Side-chain preferences of a minibinder against a Methylobacterium LexA family protein

A lone histidine caps an arginine-rich helix at the binding site of this LexA family protein from Methylobacterium. A second target helix presents alanines, leucines and a valine between charged residues.

Target sequence: MSPVTLSPVERRVLQHIRRDILTHGRAPTYDELTAVAGTKGSAHRVVRQLARKGLVVREPQRNRGLRLPAGADTYTIHLEPEADAQLLALAAARDEVPEVIIARALAEYLGRAA

Starting binder, with 72 residues in three helices: MSEALERRLRLFERGAREIYEIFKRRFGDAVTEEDKRELLEDVVESFRHNGGRVNLVGFVLQLMDIIRERRR

Predicted starting complex, target first:
């Protein structure tokens, strides 16, 4: 995805939303975002701007209805049995969790591509 | 928390530290010790809150976005 320019308050609000979803499995409320945005009105305005930029999805009829766009918070990968066995064997040989191997490979790729 | 789960958490923490070092080596001053602390806190909190599951890929993407914003 192309980079998106964010104001400082937009960065803080987006970071808070992502952290809550990734860590707690649920989005913050607008009341909770007030601490980061300064006021509840600013929290609503900033979230609207983030949604316009494609960085969050609003579901206004749901409690804690903020979502990350598809593919922004999780990915599901279906490995063929042979590839899965190779990943598990590598994880065992390195005394690692398979998810760490995947995340580290991504970090290496992103570090080179930046 | 069981011994097996504690060991699994330590493996996630080790992995997170290794990922931090990859970004620190590549991006230098755009990556801070606070980023390391926050990444480790997120890993531990996610592990404990979600029954040993950690969306580490998501945390990697979050840190990359923070780094990109700092380098603008």
């Amino acid at each position: 995805m192309s980079p998106v320019t964010l104001s400082p308050v937009e960065r803080r609000v987006l970071q808070h939303i992502r952290r809550d979803i990734l860590t707690h499995g649920r989005a913050p409320t607008y009341d909770e975002l007030t601490a980061v945005a300064g006021t509840k009105g600013s929290a609503h305005r900033v979230v609207r701007q983030l949604a316009r930029k494609g960085l969050v999805v609003r579901e206004p009829q749901r409690n804690r209805g903020l979502r990350l766009p598809a593919g922004a918070d999780t990915y599901t990968i279906h490995l063929e049995p042979e590839a899965d066995a190779q990943l598990l064997a590598l994880a065992a040989a390195r005394d690692e969790v398979p998810e760490v191997i995947i995340a580290r490979a991504l970090a290496e790729y992103l570090g080179r591509a930046a | 928390m069981s011994e097996a789960l504690e060991r699994r958490l330590r493996l996630f923490e080790r992995g997170a530290r290794e990922i931090y070092e990859i970004f620190k080596r590549r991006f230098g001053d755009a990556v801070t010790e606070e980023d390391k602390r926050e990444l480790l806190e997120d890993v531990v909190e996610s592990f404990r809150h979600n029954g040993g599951r950690v969306n580490l890929v998501g945390f990697v993407l979050q840190l990359m976005d923070i780094i990109r914003e700092r380098r603008r």

The binder's first helix lay along target residues R94 to A114, its second faced target R19 to H24, and its third bridged both regions. All structures here were computed rather than measured, so every effect on binding is a prediction too. Each variant was made from, and compared with, the best design so far.

1. Swapping G to W at position 58 and L to W at position 61 was predicted to impair binding. In the binder's third helix, G58 had grazed target L22, while L61 rested against target Y75 and L106. The variant could not be placed reliably, perhaps because two bulky rings overfilled this space.

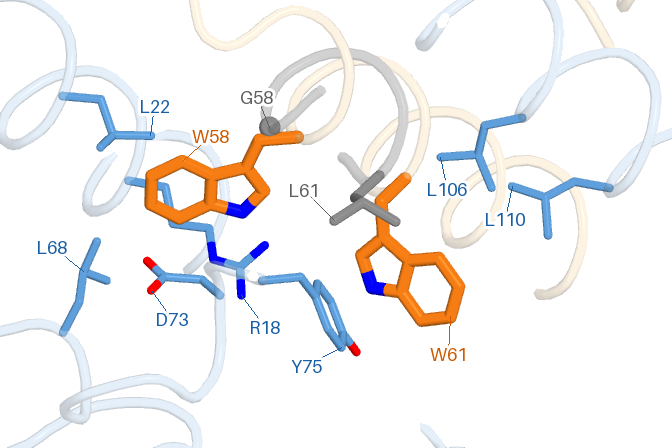
G to W at position 58 and L to W at position 61, with old side chains gray, new ones orange, and target residues including L22, Y75 and L106 blue. Here and below, any dashes link polar atoms that lie close in one sampled model; a bond that most other predictions lack is treated as absent in the text.

2. Together, E to Q at position 38 and E to A at position 45 were predicted to improve binding. On the second helix, position 38 exchanged a salt bridge with target R19 for packing, while position 45 lost its hydrogen bond to target H24 and nearly withdrew from T23 and H24. Binder I22 gained target A107, but the contacts offered no clear explanation. Both swaps were carried forward.

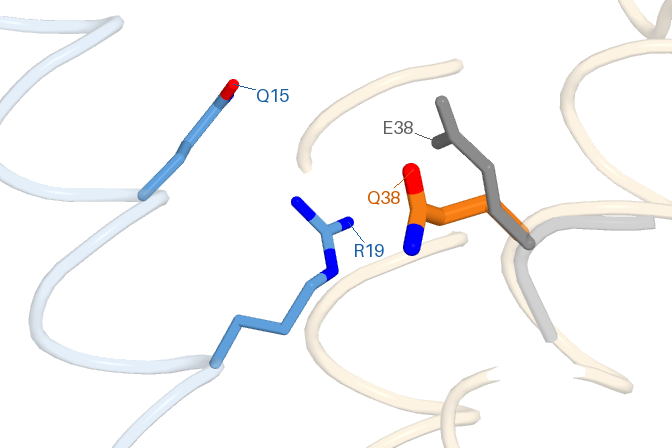
E to Q at position 38, beside target Q15 and R19.

3. Q to M at position 38 with S to A at position 46 was predicted to leave binding essentially unchanged. The methionine only brushed target R19, and the alanine kept serine's packing against target T23 without its hydrogen bond to the L22 backbone. New contact between binder V60 and target A103 may have compensated. Neither swap was kept.

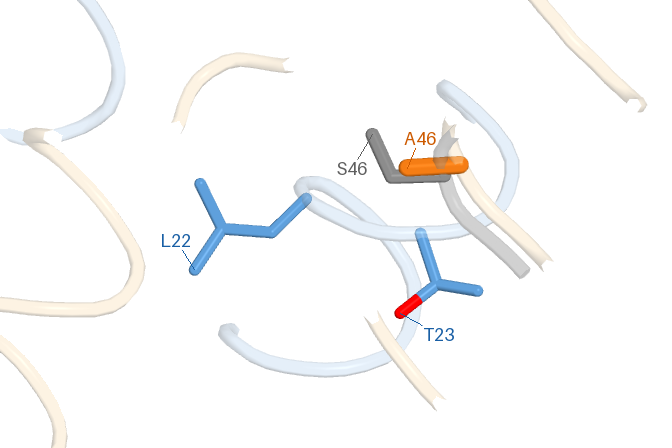
S to A at position 46, beside target L22 and T23.

4. The swap of F to D at position 23 was predicted to diminish binding sharply. This first-helix phenylalanine had covered target A107, and no dependable complex emerged without it. A carboxylate would probably be costly to bury against that nonpolar surface.

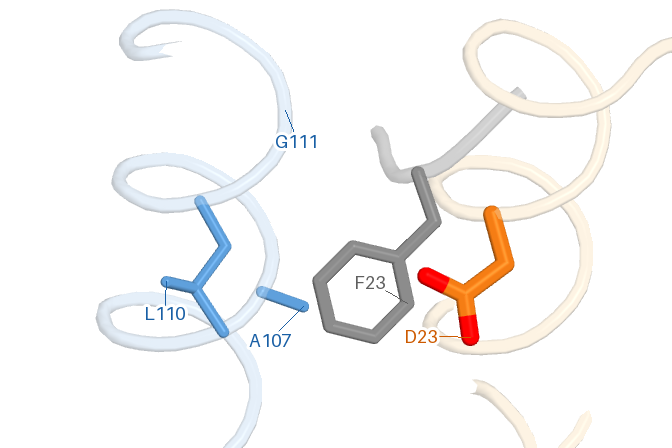
F to D at position 23, near target A107, L110 and G111.

5. Changing Q to L at position 62 was predicted to boost binding greatly. The third-helix glutamine had only skimmed target Q15, R18, R19 and L22, whereas leucine settled against R18, R19 and L22. Binder V60 also gained target A103. Leucine plausibly suited a patch formed by a target leucine and the hydrocarbon stems of arginines. This variant became the best design so far.

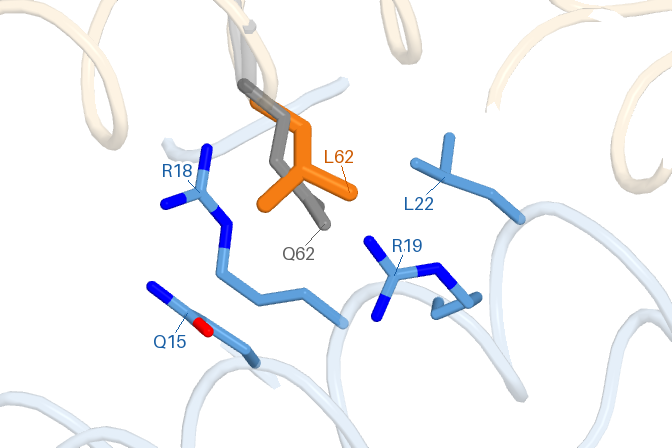
Q to L at position 62, among target Q15, R18, R19 and L22.

6. Combining I to K at position 22 with L to S at position 62 was predicted to impair binding severely. The isoleucine had lain against target R104, A107 and E108, and the leucine against target R18, R19 and L22. The bound arrangement became uncertain, possibly because both target helices lost nonpolar partners at once.

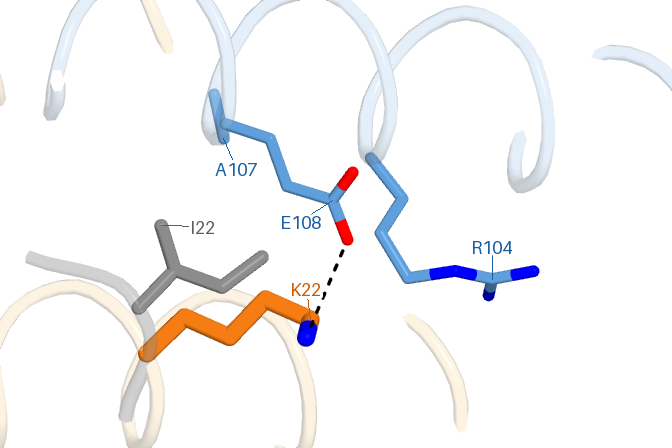
I to K at position 22, near target R104, A107 and E108.

7. A variant with I to V at position 22 and V to L at position 54 was predicted to diminish binding. The shorter valine kept target A107 and E108 but lost R104, while loop position 54 made no lasting contact either way. Binder I19 also lost target A107, and binder N50 its hydrogen bond to target T23. Reduced first-helix packing may have contributed.

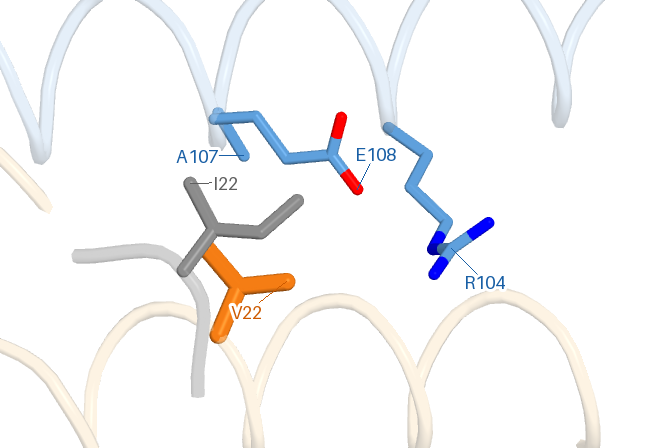
I to V at position 22, near target R104, A107 and E108.

8. F to L at position 12, paired with L to E at position 62, was predicted to impair binding greatly. Position 12 kept target V97 but lost V100. The glutamate touched target R19 and hydrogen-bonded to H24, but left R18 and L22, and binder D42 lost its salt bridge to target R19. The new polar contact apparently could not offset these losses.

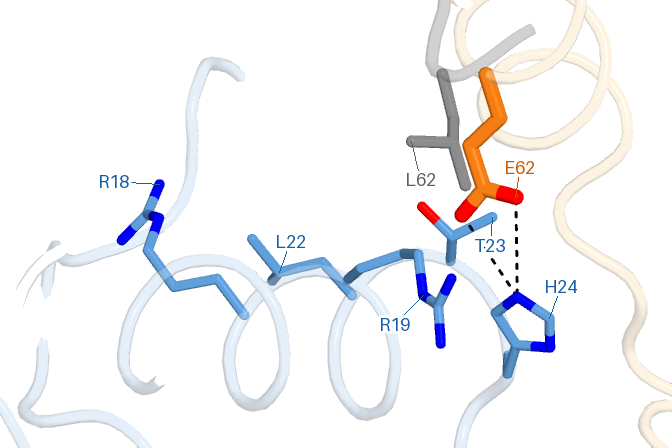
L to E at position 62, near target R18, R19, L22 and H24.

9. Swapping L to M at position 56 and V to F at position 57 was predicted to diminish binding. At the start of the third helix, position 56 shifted from target V100 and A103 to E99, and position 57 from target A103 to Y75 and I102. The close fit around that alanine may have suffered.

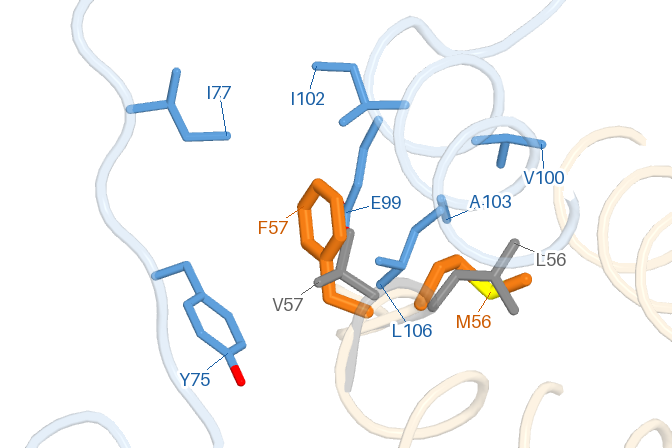
L to M at position 56 and V to F at position 57, near target Y75, E99, I102 and A103.

10. Jointly, R to G at position 26 and L to K at position 61 were predicted to impair binding severely. Glycine gave up arginine's packing and hydrogen bond at target G111. Lysine kept target Y75 and hydrogen-bonded to the G71 and A72 backbones, but lost L106. Either a helix-weakening glycine or a charge in a nonpolar site could have been responsible.

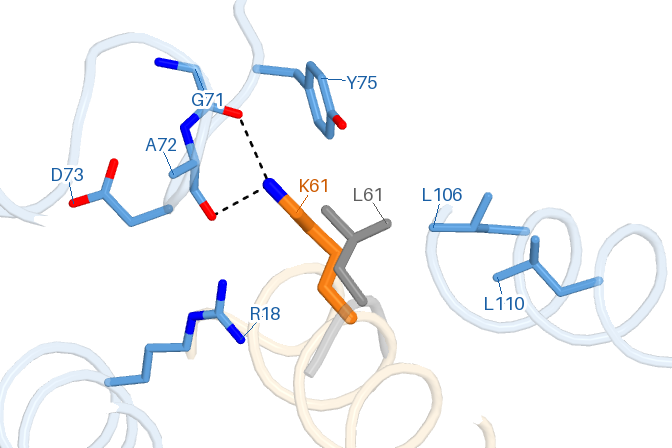
L to K at position 61, near target G71, A72, Y75 and L106.

11. Alone, L to M at position 56 was predicted to make little difference to binding. Methionine again moved from target V100 and A103 to E99, with a hydrogen bond from its own backbone. This implicated the phenylalanine in variant 9, alone or in combination. The swap was not retained.

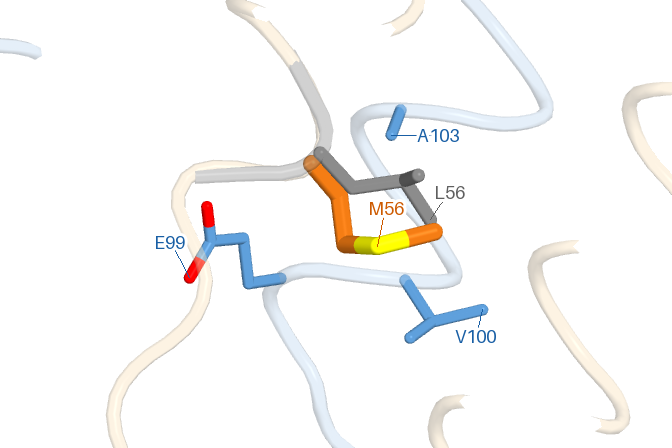
L to M at position 56, beside target E99, V100 and A103.

12. F to V at position 12 with V to Y at position 57 was predicted to diminish binding. The new valine scarcely reached target V97 and V100, which phenylalanine had covered. Tyrosine kept target A103 and added T74, while binder N50 lost its hydrogen bond to target T23. Too little bulk at 12 and too much at 57 were both plausible causes.

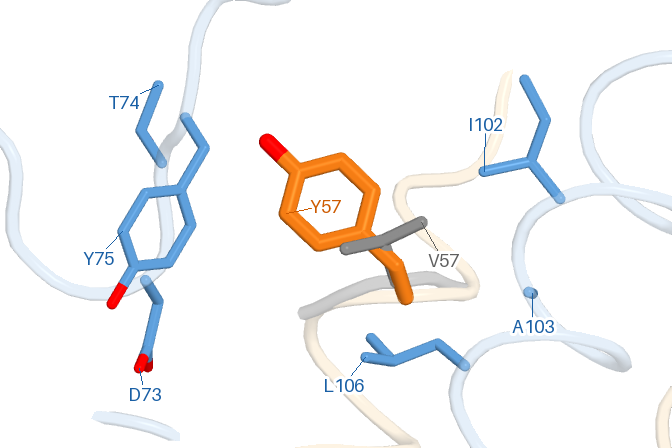
V to Y at position 57, near target T74 and A103.

13. Changing R to Y at position 26 and M to I at position 64 was predicted to boost binding. Tyrosine gave up the hydrogen bond to the target G111 backbone, but spread across E108, G111 and R112 and hydrogen-bonded to E108. Position 64 stayed against target L110. The ring's broader coverage may have helped, although neither swap was tested alone. Both entered the best design so far.

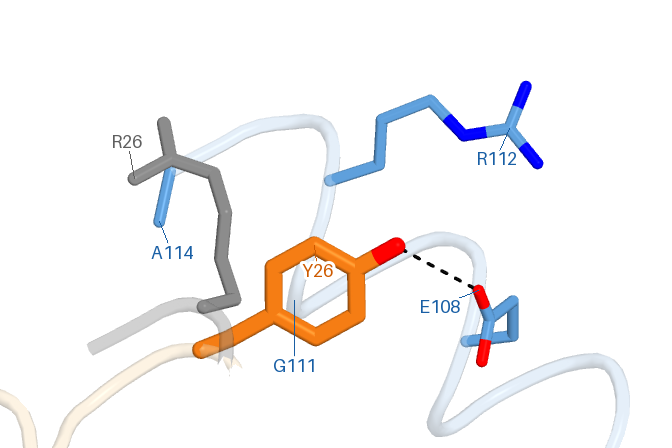
R to Y at position 26, beside target E108, G111 and R112.

14. A variant with V to F at position 54 and D to W at position 65 was predicted to impair binding. Position 54 went from grazing target E99 to lying against T23 and H24. Tryptophan replaced a salt bridge to target R18 with packing against L14, Q15 and R18. Binder R8, F12 and I19 all lost contacts, so the added bulk may have displaced the first helix.

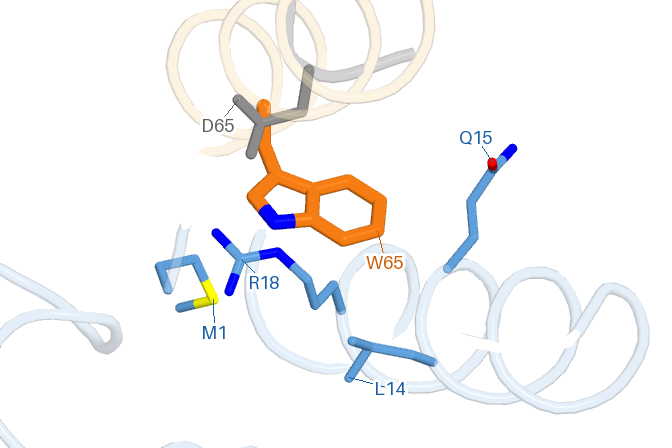
D to W at position 65, near target L14, Q15 and R18.

15. Together, Y to L at position 26 and L to D at position 61 were predicted to diminish binding. The new leucine retained only target G111. Aspartate left target Y75 and L106 for a salt bridge with R18, but also approached target D73. Lost packing and repulsion between the aspartates probably outweighed the new pairing.

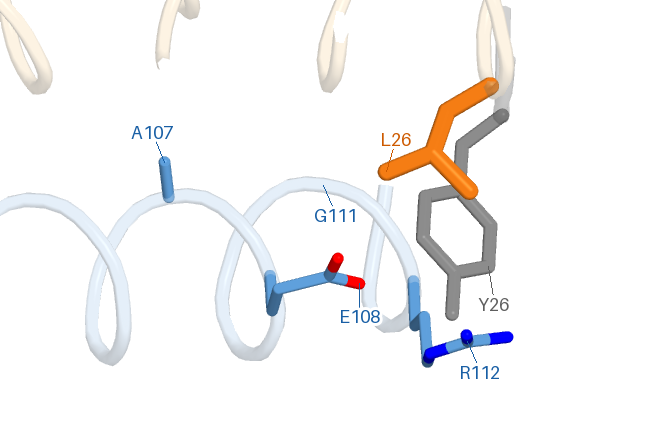
Y to L at position 26, beside target E108, G111 and R112.

16. The single swap of D to L at position 65 was predicted to impair binding greatly. The salt bridge to target R18 disappeared, and leucine made only glancing contact with Q15 and R18. Binder D42, S46 and L62 also lost packing, suggesting that the charge pair had steadied this side of the interface.

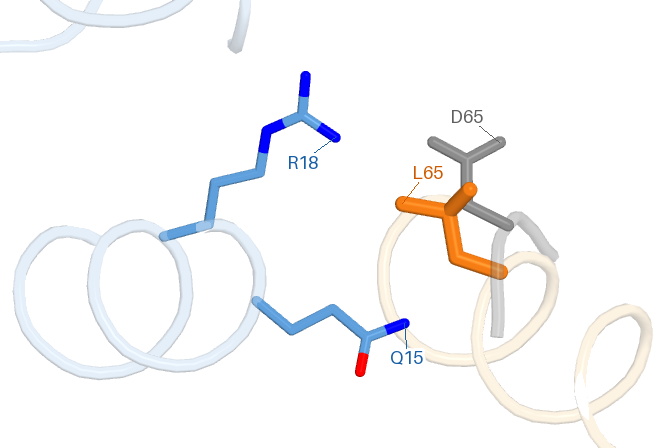
D to L at position 65, beside target Q15 and R18.

17. L to I at position 62 with R to W at position 72 was predicted to diminish binding. Isoleucine held target R18 and L22 but lost Q15 and R19, perhaps because it branches nearer the backbone. At the binder's terminus, tryptophan removed a positive charge near target R11 but found no stable partner.

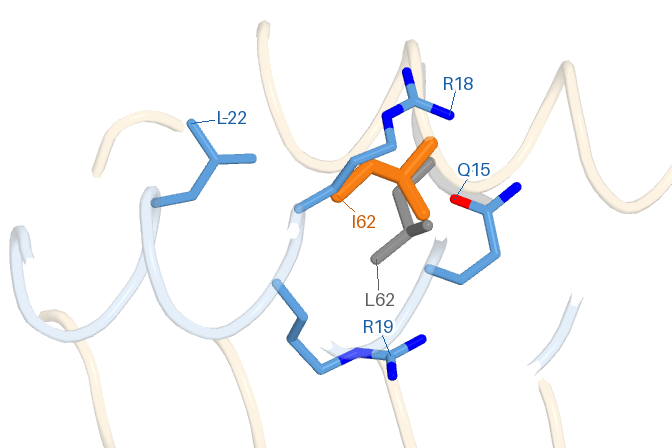
L to I at position 62, among target Q15, R18, R19 and L22.

The best design overall was variant 13, carrying Y26, Q38, A45, L62 and I64. It was predicted to bind far better than the starting design, and its interface was modelled with confidence.

Final sequence: MSEALERRLRLFERGAREIYEIFKRYFGDAVTEEDKRQLLEDVVASFRHNGGRVNLVGFVLLLIDIIRERRR

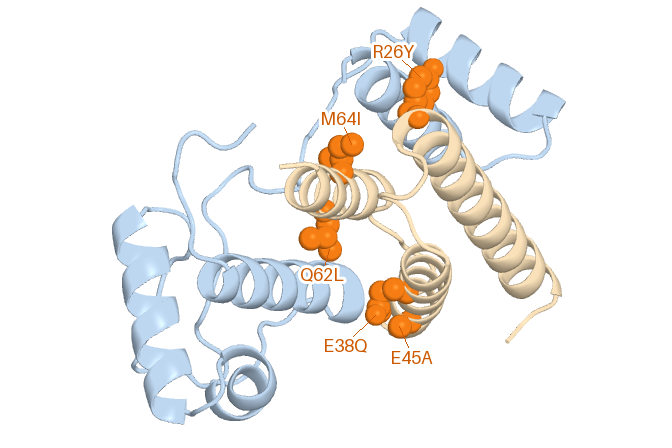
The final complex, with the target pale blue, the binder pale orange and side chains differing from the start as orange spheres.

The predictions favored a binder with closely fitted nonpolar side chains against both target helices. Single swaps gave the clearest evidence: leucine at 62 against target R18, R19 and L22, phenylalanine at 23 over target A107, and aspartate at 65 paired with target R18. Paired swaps suggested, less firmly, phenylalanine at 12 over target V97 and V100, isoleucine at 22 beside target R104, tyrosine at 26 reaching target E108, compact valine at 57 on target A103, and leucine at 61 against target Y75 and L106. Uncharged residues at 38 and 45 were favored together, and position 56 accepted leucine or methionine. The predictions argued against charged or small polar residues at the nonpolar anchors, smaller side chains at 12 and 22, bulky rings at 57, 58 and 61, and trading the salt bridge at 65 for hydrophobic bulk.